Client: The target is acylphosphatase from Pseudothermotoga lettingae: MQALFIKISGRVHGVGFRYFTYKLANKMKIKGYVRNAEDGSVEIHAEAPEEILVEFLKAVSIGPPMATVISVKYERVAGQNFTSFDIVP

The starting nanobody, numbered sequentially along its chain, is: QVQLQESGGGLVQAGGSLRLSCTTSGFTSSLKALSWFRQAPGEEREFVGAIRTRGGSTDYADSVKGRFTISRDNAKNTFYLQMNSLKTEDTAVYYCAAQRVPVVGMAKLYEYWGQGTQVTVSS

Here is the predicted structure of the unmutated complex.
Amino acid sequence: MQALFIKISGRVHGVGFRYFTYKLANKMKIKGYVRNAEDGSVEIHAEAPEEILVEFLKAVSIGPPMATVISVKYERVAGQNFTSFDIVP
Amino acid sequence: QVQLQESGGGLVQAGGSLRLSCTTSGFTSSLKALSWFRQAPGEEREFVGAIRTRGGSTDYADSVKGRFTISRDNAKNTFYLQMNSLKTEDTAVYYCAAQRVPVVGMAKLYEYWGQGTQVTVSS
């Protein structure tokens, strides 16, 4: 079990990115959250086994069809023991 | 099908410079990131740096930042690792790698790898 904080930049607001991430994370049994940040990025906290996080990271770096992903940054963070994956403010 | 081949490795004195080349062939239009890794004996492969094919933005490991520069020559389907101010700790086999997503860093992200070229930095 590991945790990543992921910051996605580009044309990523208003394109269904949070809902795409929510559906993907729940299908993959990933816990955490996704939110729109005020700087125009999408921020994700994801808790899962490393192999799952690698596949998740690849998928969110592509994003939904209407998104244009320019940059994906991530770092390992302490787990927070989330029990669900939710869209948050 | 993408193929990568490194060249330019060798023996160099500490403080010196060396430029590695990586030639790409095959379906290279799908590639989103081109990267360098290195591996010293008994260690795991370590990310050195990357250049994105769209926009040309670069990322470097902290251990090489300011000393190494990645550049690209699209006409030759080649990208480079310019290594300056070399240290004995830079001794490793250097690999080029590529992937079809713009996220970089972890070796597990990369689909395509070269065979490696040895760089030896003597004191």

Consultant: All structures here, and all verdicts on whether binding rises, falls or holds, are computed rather than measured.

Client: The first round is E111D, in the binder's CDR3, where E111 has no steady contact with the target. Is it expected to enhance or reduce affinity?

Consultant: It is expected to do neither. The shorter D111 only grazes target K58, and keeping the same charge at the edge of the interface probably changes little. The starting design remains the current lead.

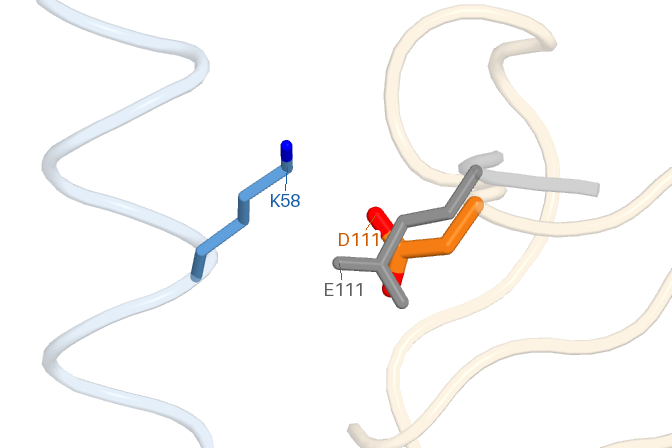
E111D is shown near target K58, with the old side chain in gray, the new one in orange and the target in blue. In every panel, a dashed line is a polar contact in that particular model; the text follows the consensus of the predictions, so the two can differ.

Client: Next come R54I in CDR2, with Q99N and V101L in CDR3. Binder R54 and Q99 have no stable contacts, while V101 rests against target K58 and I62. Is this variant predicted to be better, worse or the same?

Consultant: Far better, and it becomes the current lead. L101 covers K58, I62 and now S61 on the target's helix, I54 brushes target I70, and N99 has no stable contact. Binder R52 gains a hydrogen bond to the backbone of target V72, and P102 moves from target S61 to V69 and I70. Binder D59 loses its salt bridge to target K73, and V103 leaves target L57. Leucine's longer reach may fit the helix better, but no substitution can be credited alone.

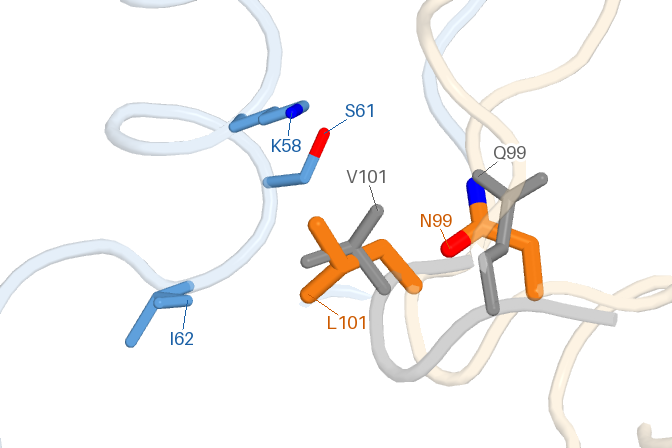
V101L and Q99N are shown with target K58, S61 and I62.

Client: Binder R52 now lies against target S71, besides bonding to the V72 backbone. Is the modelled binding tighter or looser after R52S?

Consultant: Tighter, so S52 joins the current lead. Serine makes no steady contact, so the contacts don't explain the gain. Possibly holding a long, charged arginine in place costs more than its hydrogen bond returns.

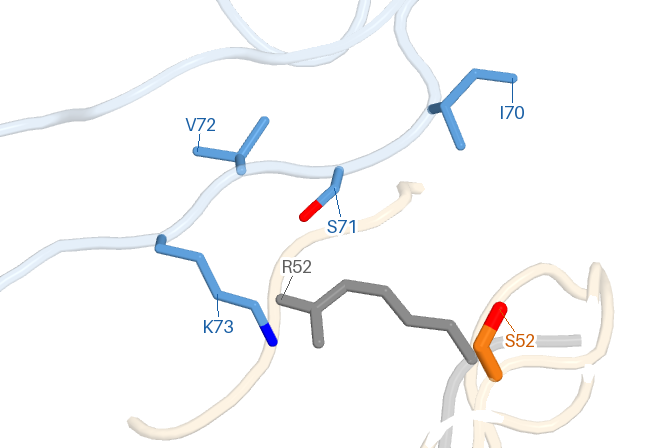
R52S is shown beside target I70, S71, V72 and K73.

Client: G55D in CDR2 comes with E111D, and neither old residue has a lasting contact with the target. Would you keep this variant or drop it?

Consultant: Keep it; predicted binding improves, and both substitutions enter the current lead. Neither aspartate makes a lasting contact, though added negative charge might suit a site bearing target K58 and K73. The earlier neutral result for E111D points toward G55D, but that comes from a different background.

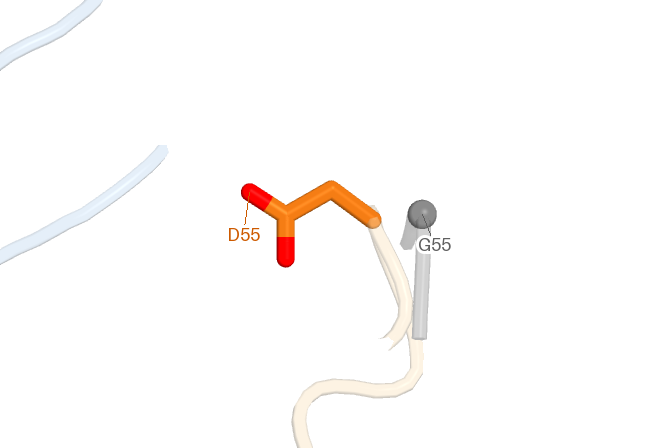
G55D is shown, with no target residue close enough to draw.

Client: Now take L101Q, P102W and V104M. Binder L101 touches target K58, S61 and I62; P102 touches target V69 and I70 and bonds backbone to backbone with V72; and V104's backbone bonds to target Y74. Would these be expected to raise or lower binding?

Consultant: Lower it, most likely, and by a lot. The variant has no reliable placement on the target, so its contacts are unknown. Losing a nonpolar leucine and a loop-stiffening proline could both matter, but their effects can't be separated from V104M.

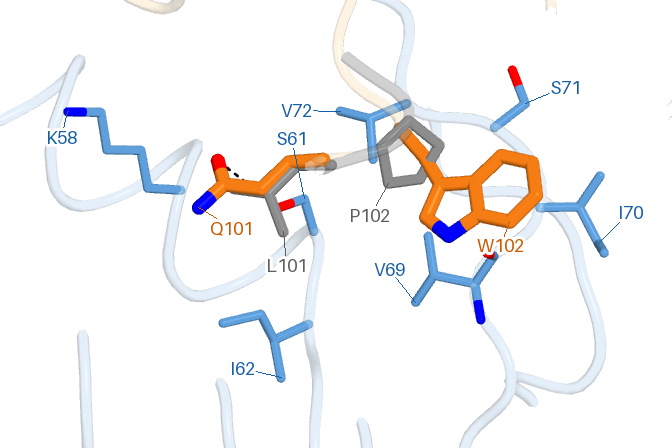
P102W and L101Q are shown with target K58, S61, I62 and V69 through V72.

Client: Binder I54 sits against target I70, V104 and M106 both make backbone hydrogen bonds to target Y74, and M106 also leans on target V54 and Y74. Are I54R, V104G and M106F together expected to enhance or reduce affinity?

Consultant: They are expected to reduce it sharply. No trustworthy bound arrangement emerges. Glycine might loosen the stretch of loop that holds target Y74, though either of the other substitutions could contribute.

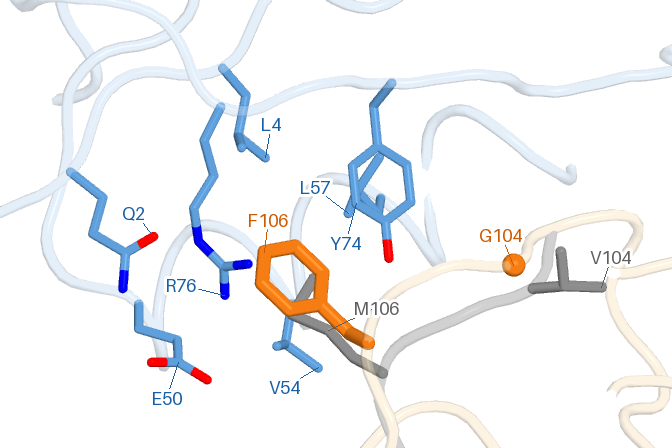
M106F and V104G are shown with target residues including V54, L57 and Y74.

Client: The next round pairs V104G with K108G. Binder V104 has that bond to target Y74, while K108 contacts target V54 and makes a backbone hydrogen bond to target K58. Is the prediction better, worse or the same as for the current lead?

Consultant: Far worse. G104 keeps the backbone bond, but G108 only skims target V54 and K58, and binder L109 comes away from target Y74. Two glycines plausibly cost both packing and loop rigidity.

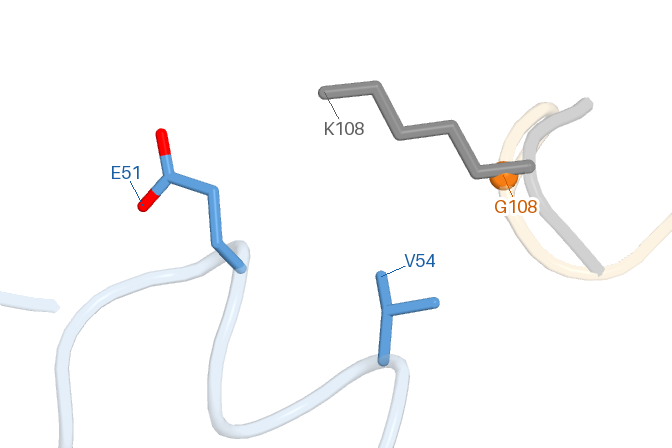
K108G is shown near target E51 and V54.

Client: K108Y alone replaces that same lysine, which touches target V54 and K58. Is predicted binding tighter or looser?

Consultant: Much looser. Y108 still lies against target V54, but the backbone bond to K58 is gone. Lysine's positive charge may suit the nearby target E50 and E51, and a rigid ring may shift the loop.

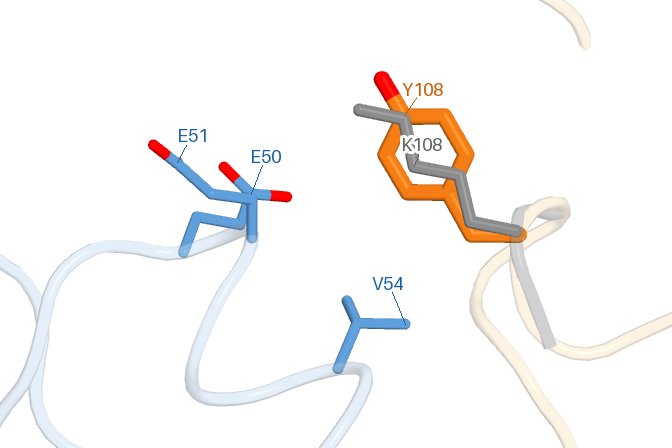
K108Y is shown with target E50, E51 and V54.

Client: Binder L101 covers target K58, S61 and I62, and M106 covers target V54 and Y74. Would you keep or drop a variant with L101W and M106F?

Consultant: Drop it; computed binding suffers. F106 additionally reaches target L4, E50, L57 and R76, while W101 loses target S61. Other loop residues gain packing along the helix, but binder P102 leaves target V69 and I70, and K108 loses its bond to target K58. The two rings seem to shift the loop, and the wider contact apparently doesn't compensate.

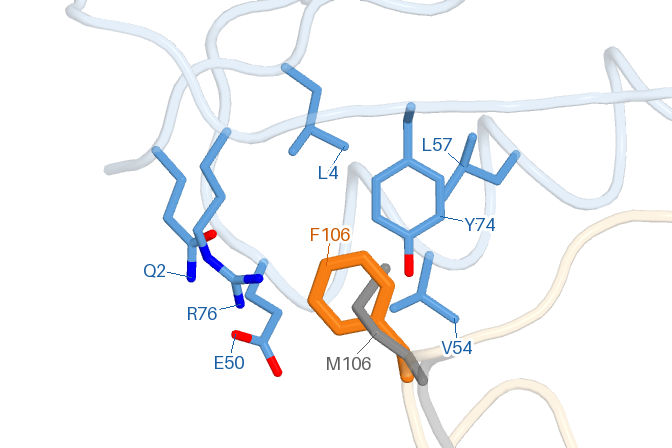
M106F is shown among target Q2, L4, E50, V54, L57, Y74 and R76.

Client: Then come S52R, L101I and K108E. Binder S52 has no steady partner, L101 lies along the target's helix, and K108 meets target V54 and K58. Would they be expected to raise or lower binding?

Consultant: Lower it greatly, most likely. R52 regains target S71 and V72, I101 keeps leucine's partners, and binder V103 picks up target L57. However, binder P102 loses its backbone bond with target V72, and E108 leaves target V54 while keeping the K58 bond. Undoing R52S probably hurts, and glutamate may be repelled by target E50 and E51.

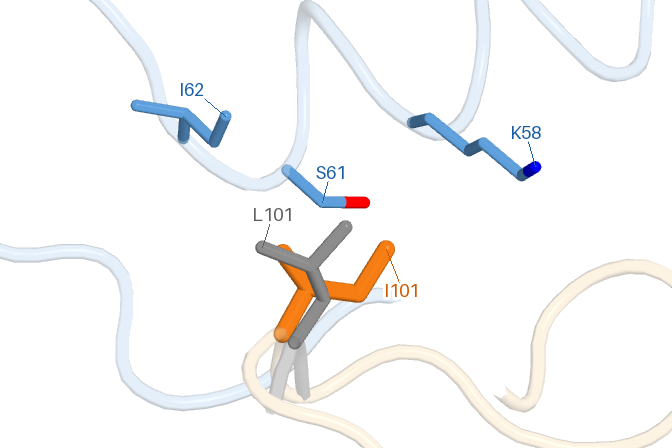
L101I is shown against target K58, S61 and I62.

Client: Binder V103 nestles against target V72 and Y74, G105 grazes Y74, and K108 meets target V54 and K58. Are V103E, G105R and K108R expected to enhance or reduce affinity?

Consultant: They are expected to reduce it severely, and the variant can't be placed with confidence. Putting a charged glutamate on a nonpolar patch is a plausible cause, although the two arginines may share the blame.

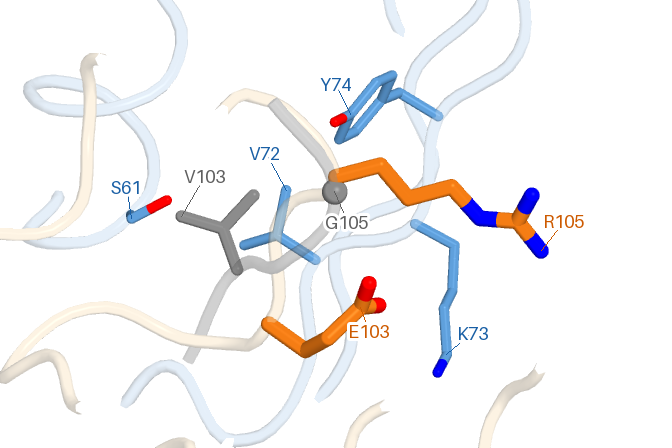
V103E and G105R are shown with target S61, V72, K73 and Y74, with the variant laid onto the earlier design's pose.

Client: Binder L109 sits among target L57, K58 and Y74. Is L109W predicted to be better, worse or the same as the current lead?

Consultant: Far worse. Tryptophan keeps those neighbors and adds target V54, but the backbone bonds from binder M106 to target Y74 and from binder K108 to target K58 disappear. The large ring probably wedges the loop away from a space that fits leucine.

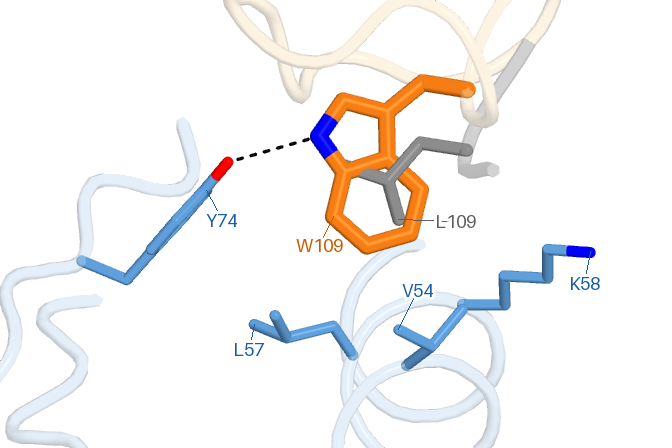
L109W is shown among target V54, L57, K58 and Y74.

Client: I54R, D55G and L101V restore starting residues. Binder I54 touches target I70, D55 has no regular contact, and L101 spans target K58, S61 and I62. Is modelled binding tighter or looser?

Consultant: Looser. R54 still touches target I70 and G55 stays free, but V101 falls short of target K58. Binder D111 gains a salt bridge to K58 and P102 meets target S61, yet P102 and K108 lose their backbone bonds. This fits the idea that leucine's reach helps seat the loop, without isolating it.

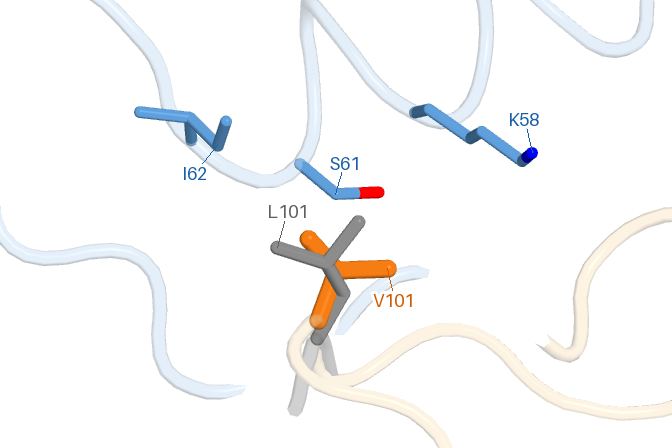
L101V is shown with target K58, S61 and I62.

Client: What about G105D with K108G? Binder G105 just brushes target Y74, and K108 engages target V54 and K58. Would you keep or drop the pair?

Consultant: Drop it; predicted binding suffers. D105 contacts target K73 and Y74 and bonds to the Y74 backbone, and binder D59 gains target S71 and K73. But G108 has no steady contact, and binder V103 and V104 lose their hold on target Y74. The binder appears to settle differently, trading its central contacts for less useful ones.

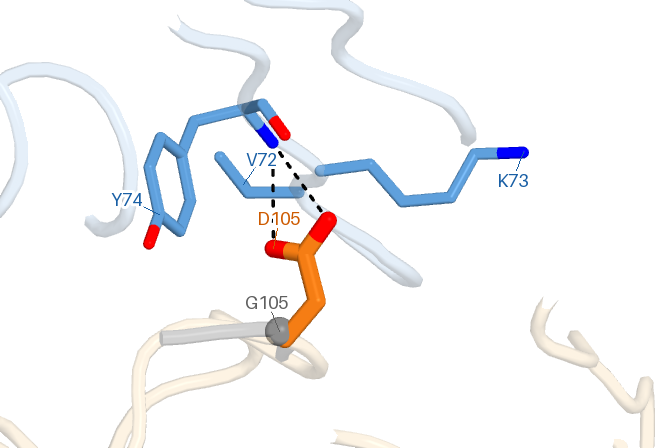
G105D is shown with target V72, K73 and Y74, with the old binder laid onto the new pose.

Client: Binder D59, in CDR2, lightly touches target K73, while L109 fits against target L57, K58 and Y74. Would D59Y with L109Y be expected to raise or lower binding?

Consultant: Lower it substantially, most likely, with no dependable pose to inspect. Given L109W, an aromatic ring at binder position 109 is the natural suspect, but D59Y may also matter.

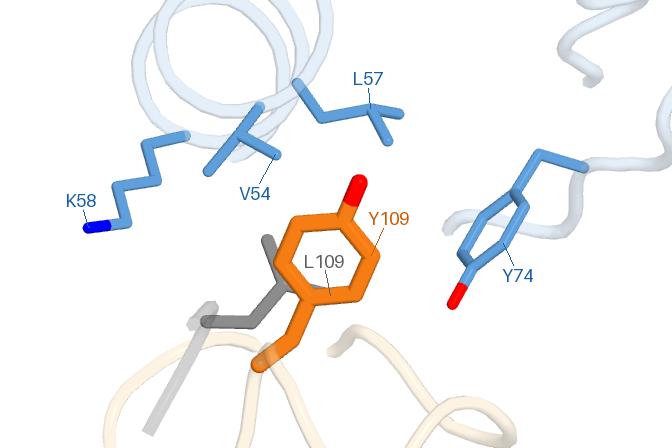
L109Y is shown with target V54, L57, K58 and Y74.

Client: Binder I54 contacts target I70, and P102 contacts target V69 and I70 while pairing with the V72 backbone. Are I54Y and P102W expected to enhance or reduce affinity?

Consultant: They are expected to reduce it greatly. Y54 stays on target I70, and W102 covers target V69, I70 and S71, bonding to the backbone of V69 instead of V72. Meanwhile, binder L101 loses target I62, and L109 loses target Y74. Replacing the compact proline may distort the loop, though I54Y's share is unknown.

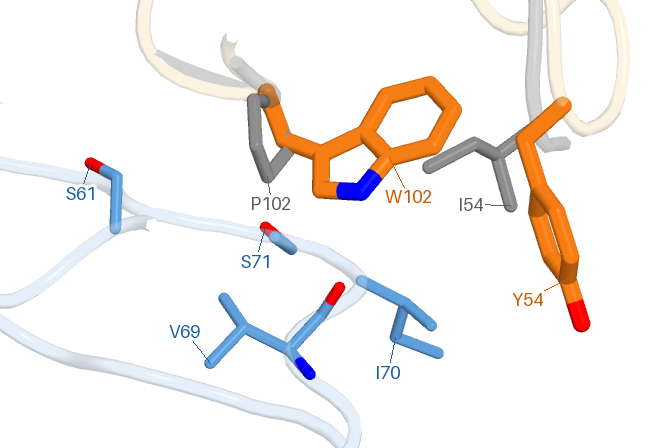
P102W and I54Y are shown with target S61, V69, I70 and S71.

Client: L101E replaces the binder leucine lying across target K58, S61 and I62. Is the prediction better, worse or the same?

Consultant: Worse. E101 keeps target S61 and I62 but loses K58, despite their opposite charges. Binder P102 gains target S61, and K108 loses its bond to target K58. This spot seems to favor nonpolar packing against the lysine's carbon chain over pairing with its charge.

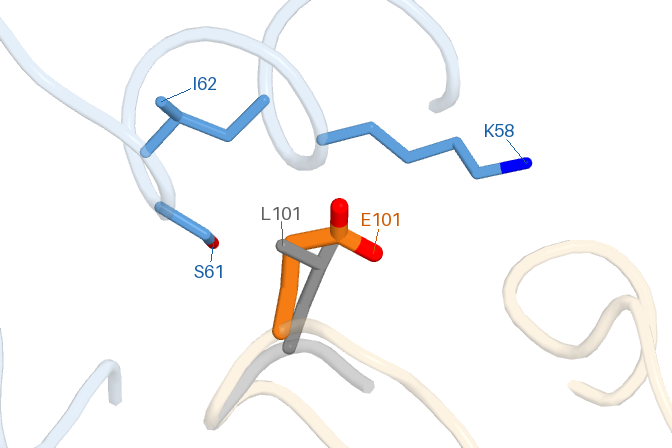
L101E is shown beside target K58, S61 and I62.

Client: Which design comes out best overall?

Consultant: The current lead from the fourth round, carrying R52S, R54I, G55D, Q99N, V101L and E111D. It is predicted to bind far better than the start, with a confidently modelled interface. Its sequence is: QVQLQESGGGLVQAGGSLRLSCTTSGFTSSLKALSWFRQAPGEEREFVGAISTIDGSTDYADSVKGRFTISRDNAKNTFYLQMNSLKTEDTAVYYCAANRLPVVGMAKLYDYWGQGTQVTVSS

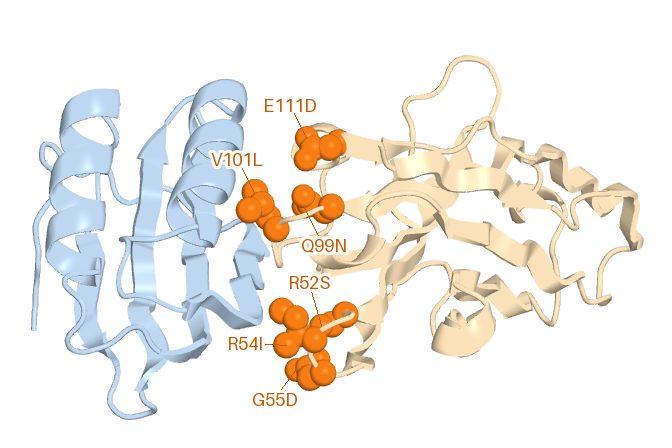
The whole final complex is shown with the target in pale blue, the binder in pale orange and the side chains that differ from the start as orange spheres.

Client: So what does this target want from a binder?

Consultant: The predictions favor a largely nonpolar CDR3 that bridges the target's helix, from V54 to I62, and its strand, from V69 to Y74. On the binder, that means leucines at 101 and 109 against the helix, and a compact proline and valine at 102 and 103 against the strand. Flexible M106 spans target V54 and Y74, and position 108 favors lysine. Backbone hydrogen bonds from binder 102, 104, 106 and 108 appear to anchor the loop. In CDR2, the predictions favor serine over arginine at 52, along with I54 against target I70 and an acidic D55.

Single substitutions support the choices at binder 52, 101, 108 and 109, while the rest are inferred from combined changes. The predictions disfavor variants that put aromatic rings or extra glycines into the contacting loop, or acidic residues at 101, 103 or 108. Added contacts tend not to pay when the loop's backbone bonds are lost in exchange.